# A nanobody against a C39 family peptidase

The starting design was a nanobody (VHH) that sat with its CDR3 loop against the strands and loops of a C39 family peptidase from Acidobacteriota, while CDR1 and CDR2 covered the neighbouring surface. All structures and binding effects described here were computed, and however plausible, none was measured.

Target sequence, possibly one domain of the protein: MPITTIQNVPLLPQPTDGVCWMKSAQMVYQWSQTSGNKGMKDPMSDSGFKTRYENNGDWWAGHNGILARTFNMKTHSSLSMDYDSLNKFMTKHGPVWTGLKKNWGGHNHGHVVVICGVADTGVLIHDPEPMNKGTAMWLTWDQINKAIKGITDADFQFLTAV

Starting binder: QVQLQESGGGLVQAGGSLRLSCAASGRNAELPVMGWYRQAPGKERELVATITYLGRTKYADSVRGRFTIARDNAKNTVYLQMNSLNPEDTAVYYCNARRFSFGRGREYEYWGQGTQVTVSS

Co-folded model of the target and the binder:
Amino acid sequence: MPITTIQNVPLLPQPTDGVCWMKSAQMVYQWSQTSGNKGMKDPMSDSGFKTRYENNGDWWAGHNGILARTFNMKTHSSLSMDYDSLNKFMTKHGPVWTGLKKNWGGHNHGHVVVICGVADTGVLIHDPEPMNKGTAMWLTWDQINKAIKGITDADFQFLTAV
Amino acid sequence: QVQLQESGGGLVQAGGSLRLSCAASGRNAELPVMGWYRQAPGKERELVATITYLGRTKYADSVRGRFTIARDNAKNTVYLQMNSLNPEDTAVYYCNARRFSFGRGREYEYWGQGTQVTVSS
Repeated sequence: MPITTIQNVPLLPQPTDGVCWMKSAQMVYQWSQTSGNKGMKDPMSDSGFKTRYENNGDWWAGHNGILARTFNMKTHSSLSMDYDSLNKFMTKHGPVWTGLKKNWGGHNHGHVVVICGVADTGVLIHDPEPMNKGTAMWLTWDQINKAIKGITDADFQFLTAV
Repeated sequence: QVQLQESGGGLVQAGGSLRLSCAASGRNAELPVMGWYRQAPGKERELVATITYLGRTKYADSVRGRFTIARDNAKNTVYLQMNSLNPEDTAVYYCNARRFSFGRGREYEYWGQGTQVTVSS
């Protein structure tokens, strides 16, 4: 199966440990501004969310619909993590703001990353963690599926610009 | 720091209805997920229904179509409307609330003390 990566998705590190949700939204937003995609709003243009970001406020998984409505993102409550499903999904919707339980590298906490690529072995993510650096890395299908299943409380686990 | 207080339990005839309420109070009582669990004598506690802040719901198969969960976010209160009750619904009903954050991954879970529902045949 071919490796497919979405171009122009930046890696934006989080400056503080509570704001992965905002930095991941900014990655999707910046991609959405590259050409032909003008529906998503700049997450920093909402004063309430900007203030929350500046105060290192984290985000509750059951409130993702509020975040999506404010940033004019599309909501998705499920997405099968396999090559065919994800490749089709990202072709239609672009990079994916993804709420999960980060379970790699010794971590075990709720987190948000951007899925921006797919291969026969798994997915490419842009992770705003660690602080001030971020990480672009490939996760295996087992890793991403386990992480996705680690969240049971989200109203919408996947948000997209389109 | 969050307290959950149930009300509305009691004795009801089969085919009848009850409405349970659960009020959340305290610091950060605006819970992203609230719900109800129940425990019948000799059984494990089981999920009945959950509701997110914007109203997305989940139901156990055994209550789907008969029970309705709703919430009033201004009052930090969740309700369980129970219709067409049968003796199998007899249990202690527990209010539950959860918050799960992105960022530092904090997880909190809160339980009420429970309210008895008894359905007589």

Residues are numbered sequentially along each chain, not by an antibody scheme. Binder F102 lay deep among hydrophobic target residues, and binder R98, R104 and E107 formed salt bridges with target D153, D17 and K101, respectively. Each mutant was compared with the parent, the best design up to that point.

## The CDR2 edge and the CDR3 loop

The first mutant carried R56→N in CDR2, where the arginine had hydrogen-bonded to the backbone of target D155 and lain against D155 and F156. It ranked lower than the parent. No reliable pose emerged, but asparagine probably lacked the reach and positive charge that suited this acidic loop.

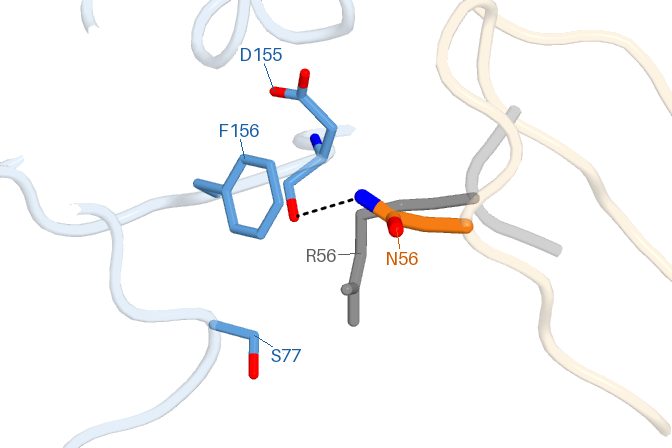
Binder R56→N near target D155 and F156, with the old side chain gray, the new one orange and target residues blue. Here and below, any dashes link polar atoms that lie close in one sampled model; only those that persist from model to model count as bonds in the text.

V33→K + F102→W altered a CDR1 valine touching target D153 and the CDR3 phenylalanine enclosed by target W59, A61, W97, V112 and their neighbours. The predicted effect was negative, and the binder could not be placed with confidence. Tryptophan may have been too large for the pocket, although the paired changes left the cause open.

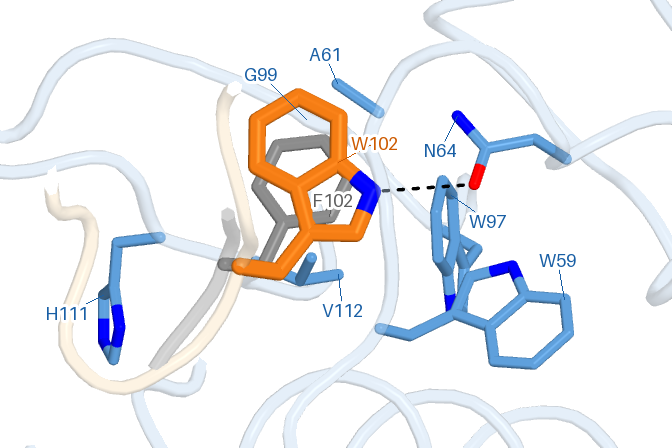
Binder F102→W among target W59, A61, W97 and V112.

In G103→S + R106→K, the glycine had made backbone hydrogen bonds to target H109 and G110, whereas the arginine had only grazed target W60. This mutant was inferior by the score and had no dependable pose. Glycine permits backbone angles that other residues resist, so serine may have strained the loop, but the lysine could also have contributed.

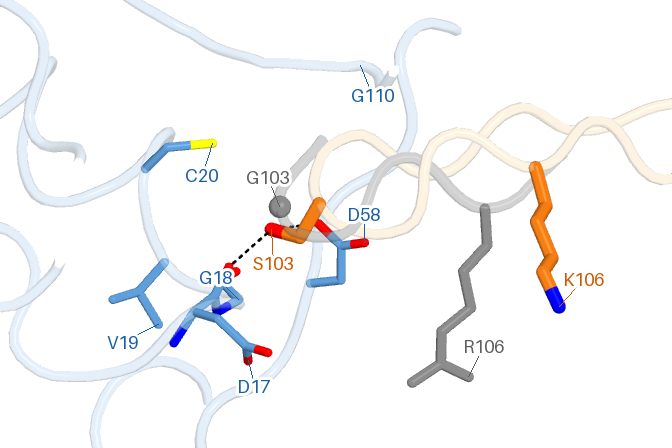
Binder G103→S + R106→K, with target D17, G18, D58 and G110.

R106→W changed that same arginine, at the fringe of target W60, on its own. The mutant was predicted to bind more weakly, and its placement was uncertain. So faint an original contact did not explain the loss; the arginine's charge may have mattered near an acidic surface.

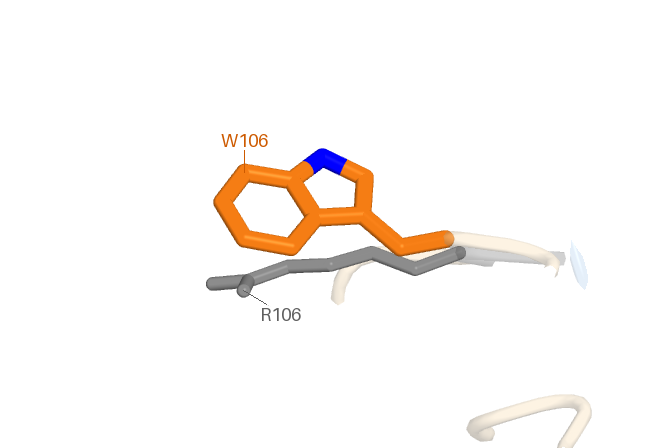
Binder R106→W, with no target residue close enough to be drawn.

## Around target W60 and D153

V33→K + R99→H replaced the valine beside target D153 and an arginine resting on target W60. The mutant ranked higher and became the parent. Binder K33 formed a salt bridge with D153, and H99 kept the contact with W60. Elsewhere, CDR1 gained contacts with target W60 and H63, while binder T52 and L54 lost theirs. The new charge pair was a plausible cause, though neither change was tested alone. Lysine's tolerance here also cast suspicion on F102→W in the earlier pair.

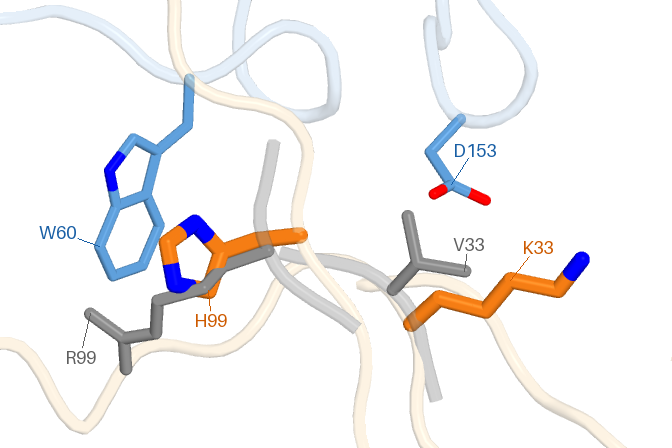
Binder V33→K + R99→H beside target D153 and W60.

Next came P32→A + F100→Y. The proline had nestled against target W60, G62 and H63; the phenylalanine had touched target K101, G110 and I151 and shared a backbone hydrogen bond with A61. The predicted effect was strongly negative, with no trustworthy pose. Alanine may have loosened CDR1, or the tyrosine hydroxyl may have crowded a close fit.

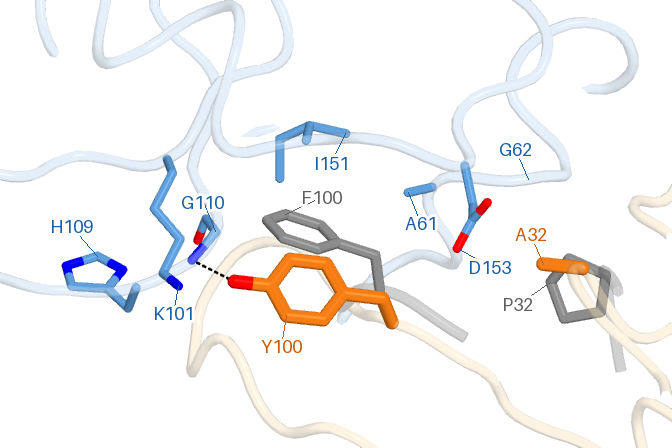
Binder P32→A + F100→Y, with target A61, G62, K101, G110 and I151.

T52→F changed a CDR2 threonine that had no lasting target contact in this parent. The mutant was predicted to bind more tightly and was carried forward. The new ring lay against target G62, D153, A154 and D155. Binder L54 regained target G65 and I66, although CDR1's recently added contacts lapsed. The large, flat side chain probably filled space that threonine had left empty.

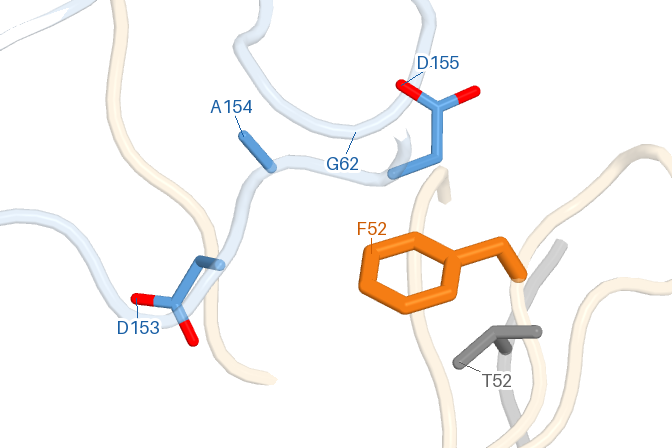
Binder T52→F beside target G62, D153, A154 and D155.

Y53→N + R106→T replaced a tyrosine touching target H63 and an arginine that now formed a salt bridge with target D58 and leaned on W60. The result was inferior by the score. Binder N53 still reached H63, but T106 made no persistent contact, and binder S101 and Y108 lost W60. Removing the salt bridge was a likely cost, though the smaller residue at 53 may have added to it.

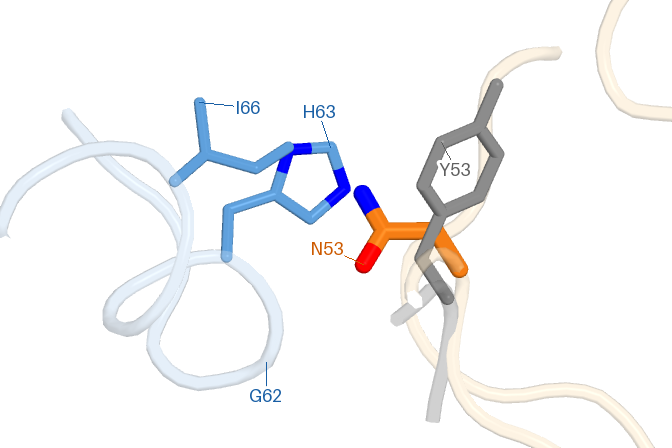
Binder Y53→N near target G62, H63 and I66.

In K33→I + F52→S, the lysine had paired with target D153 and hydrogen-bonded to the T152 backbone, and the phenylalanine had covered target G62 and D153 through D155. This mutant ranked far lower. Isoleucine touched D153 without either polar interaction, and serine held no contact. Both losses fell on the same target loop, and new contacts with target W60 apparently could not compensate.

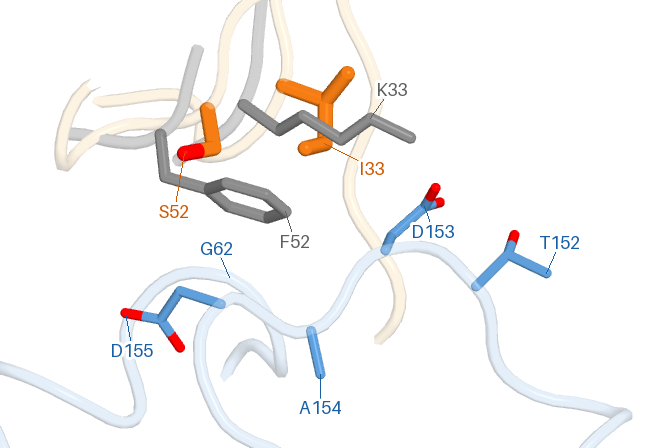
Binder K33→I + F52→S, with target G62 and T152 through D155.

P32→V + S101→G changed the proline on target W60, G62 and H63, together with a serine that hydrogen-bonded to target D58 and touched W60. Weaker binding was predicted. Valine preserved the proline's contacts, but glycine merely brushed the target and lost the hydrogen bond. That loss, or greater flexibility in either loop, could account for the result.

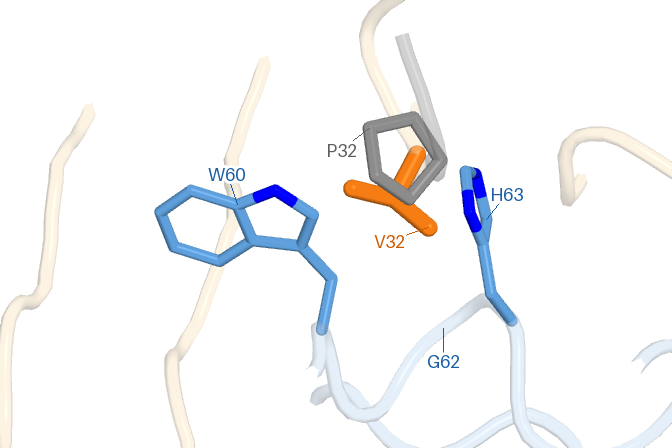
Binder P32→V against target W60, G62 and H63.

F52→S then removed the ring from target G62 and D153 through D155 while leaving binder K33 in place. The predicted effect was strongly negative. Serine again found no stable contact, binder L54 lost target I66, and binder R56 lost its hold on target D155 and F156. The ring thus appeared to support its CDR2 neighbours as well. This change sufficed for a large drop, so the earlier pair revealed little about K33→I.

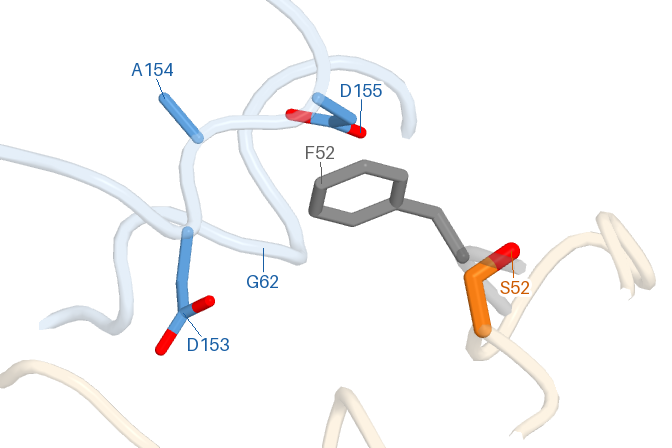
Binder F52→S near target G62, D153, A154 and D155.

## CDR3 and the target's acidic loops

L31→N + R104→H replaced a leucine that scarcely reached target H63 and an arginine that touched target D17 and hydrogen-bonded to the backbone of target N56. The mutant was superior by the score and took over as parent. Binder N31 remained peripheral, whereas H104 fitted against target D17, G18, N56 and D58, hydrogen-bonding to D17 and N56. A compact ring able to donate and accept hydrogen bonds probably suited this polar niche, although its effect was not isolated. The gain came despite binder R106 lying close to the like-charged target R52.

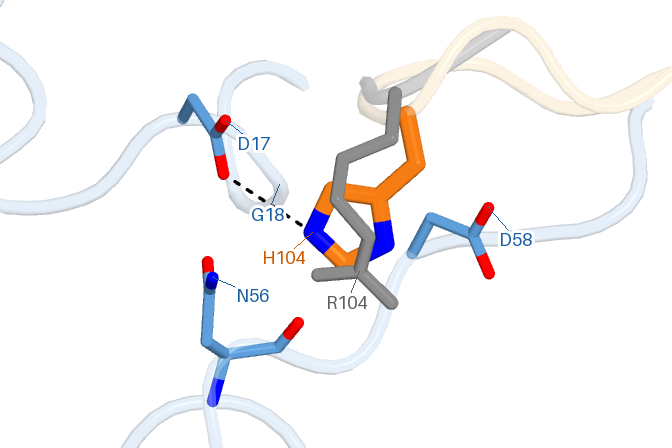
Binder R104→H among target D17, G18, N56 and D58.

G103→F + H104→R changed the glycine bonded to the backbone of target G110 and the histidine between target D17 and N56. It was predicted to bind far more weakly, and no convincing pose was found. Earlier parents had accommodated arginine at 104, so phenylalanine may have disrupted the loop, on top of any cost of losing the histidine.

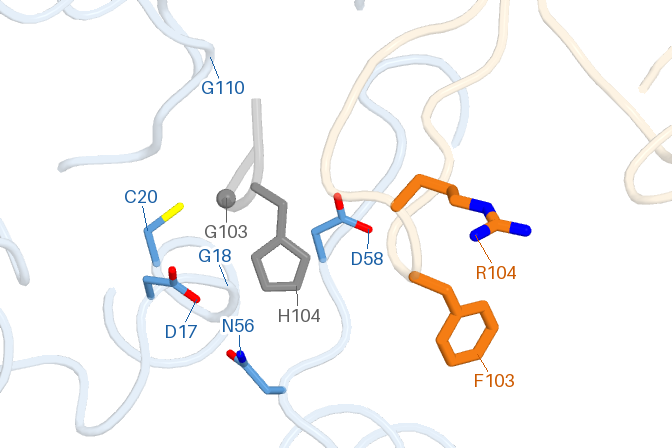
Binder G103→F + H104→R laid onto the parent's pose, with target D17, N56, D58 and G110.

R98→N shortened and neutralised a residue that had formed a salt bridge with target D153. The mutant ranked far below the parent. Asparagine hardly reached D153, and binder P32 lost target W60, G62 and H63. The salt bridge seemed to help seat CDR1 too, a role that binder K33 could not fill alone.

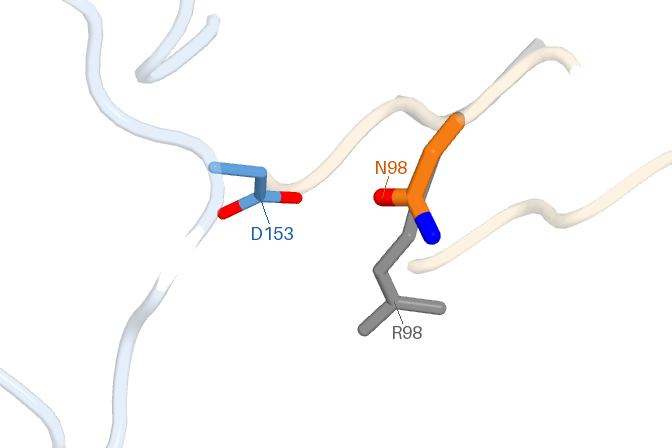
Binder R98→N beside target D153.

P32→T + S101→F revisited the proline on target W60, G62 and H63 and the serine hydrogen-bonded to target D58. This pair was markedly inferior by the score. Threonine kept only a glancing contact with W60. Phenylalanine touched D58 and W60 but offered no hydrogen bond, and binder R106 and Y108 came away from W60. Its bulk may have displaced them, though either change could have driven the decline.

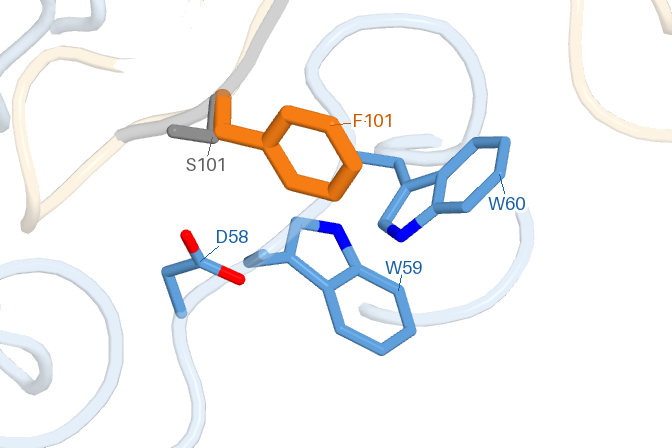
Binder S101→F near target D58, W59 and W60.

S101→M + G103→R replaced the serine bonded to target D58 and the glycine bonded to the backbone of target G110. The predicted effect was negative. Methionine touched D58 and W60 without the hydrogen bond. Arginine gained a salt bridge with target D17 and a backbone bond to D58, but the G110 bond disappeared and binder H104 lost D17 and G18. The new interactions seemed to come at the expense of existing ones.

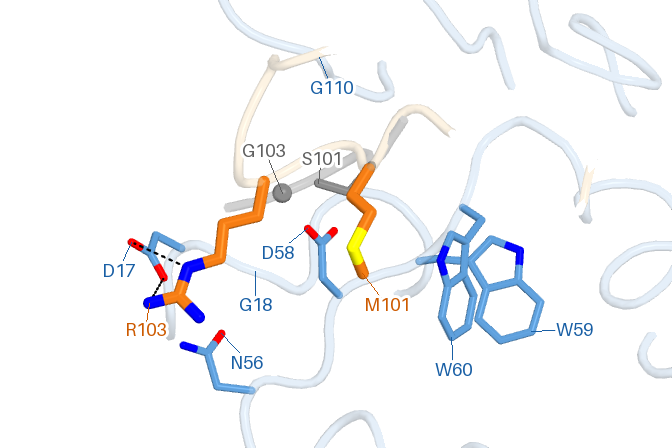
Binder S101→M + G103→R, with target D17, G18, D58, W60 and G110.

## The complete interface

The best design overall was the L31→N + R104→H mutant, which also inherited V33→K, R99→H and T52→F. It ranked far higher than the start, and its predicted interface was confident.

Final binder: QVQLQESGGGLVQAGGSLRLSCAASGRNAENPKMGWYRQAPGKERELVATIFYLGRTKYADSVRGRFTIARDNAKNTVYLQMNSLNPEDTAVYYCNARHFSFGHGREYEYWGQGTQVTVSS

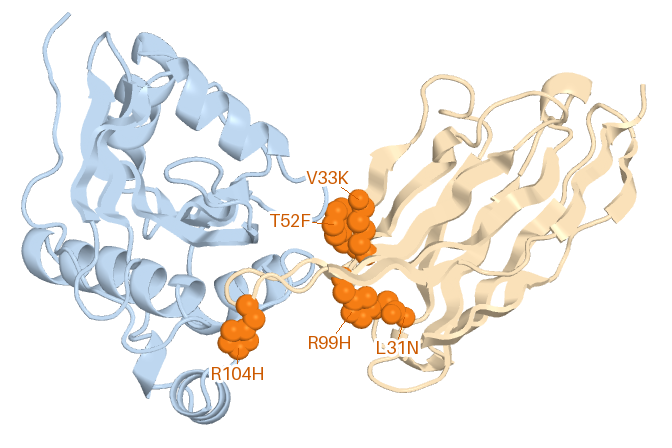
The final complex, with the target pale blue, the binder pale orange and side chains that differ from the start as orange spheres.

The predictions favored a CDR3 anchored by backbone hydrogen bonds to target W59, A61 and G110, with binder F100 against target I151 and F102 in the hydrophobic pocket by target W97 and V112. Around this core they favored small S101 bonding to target D58, glycine at 103, and histidine at 104 between target D17 and N56. Binder P32 and H99 rested on target W60. Evidence for these preferences came from paired changes.

Single changes gave firmer support for an aromatic ring at binder 52 and for arginines at binder 98, 56 and 106, facing target D153, D155 and D58, respectively. Binder K33 added further positive charge at D153. The predictions disfavored shortening or neutralising those arginines, shrinking the ring at 52 and, less certainly, replacing P32 or adding bulk anywhere from binder 100 to 103.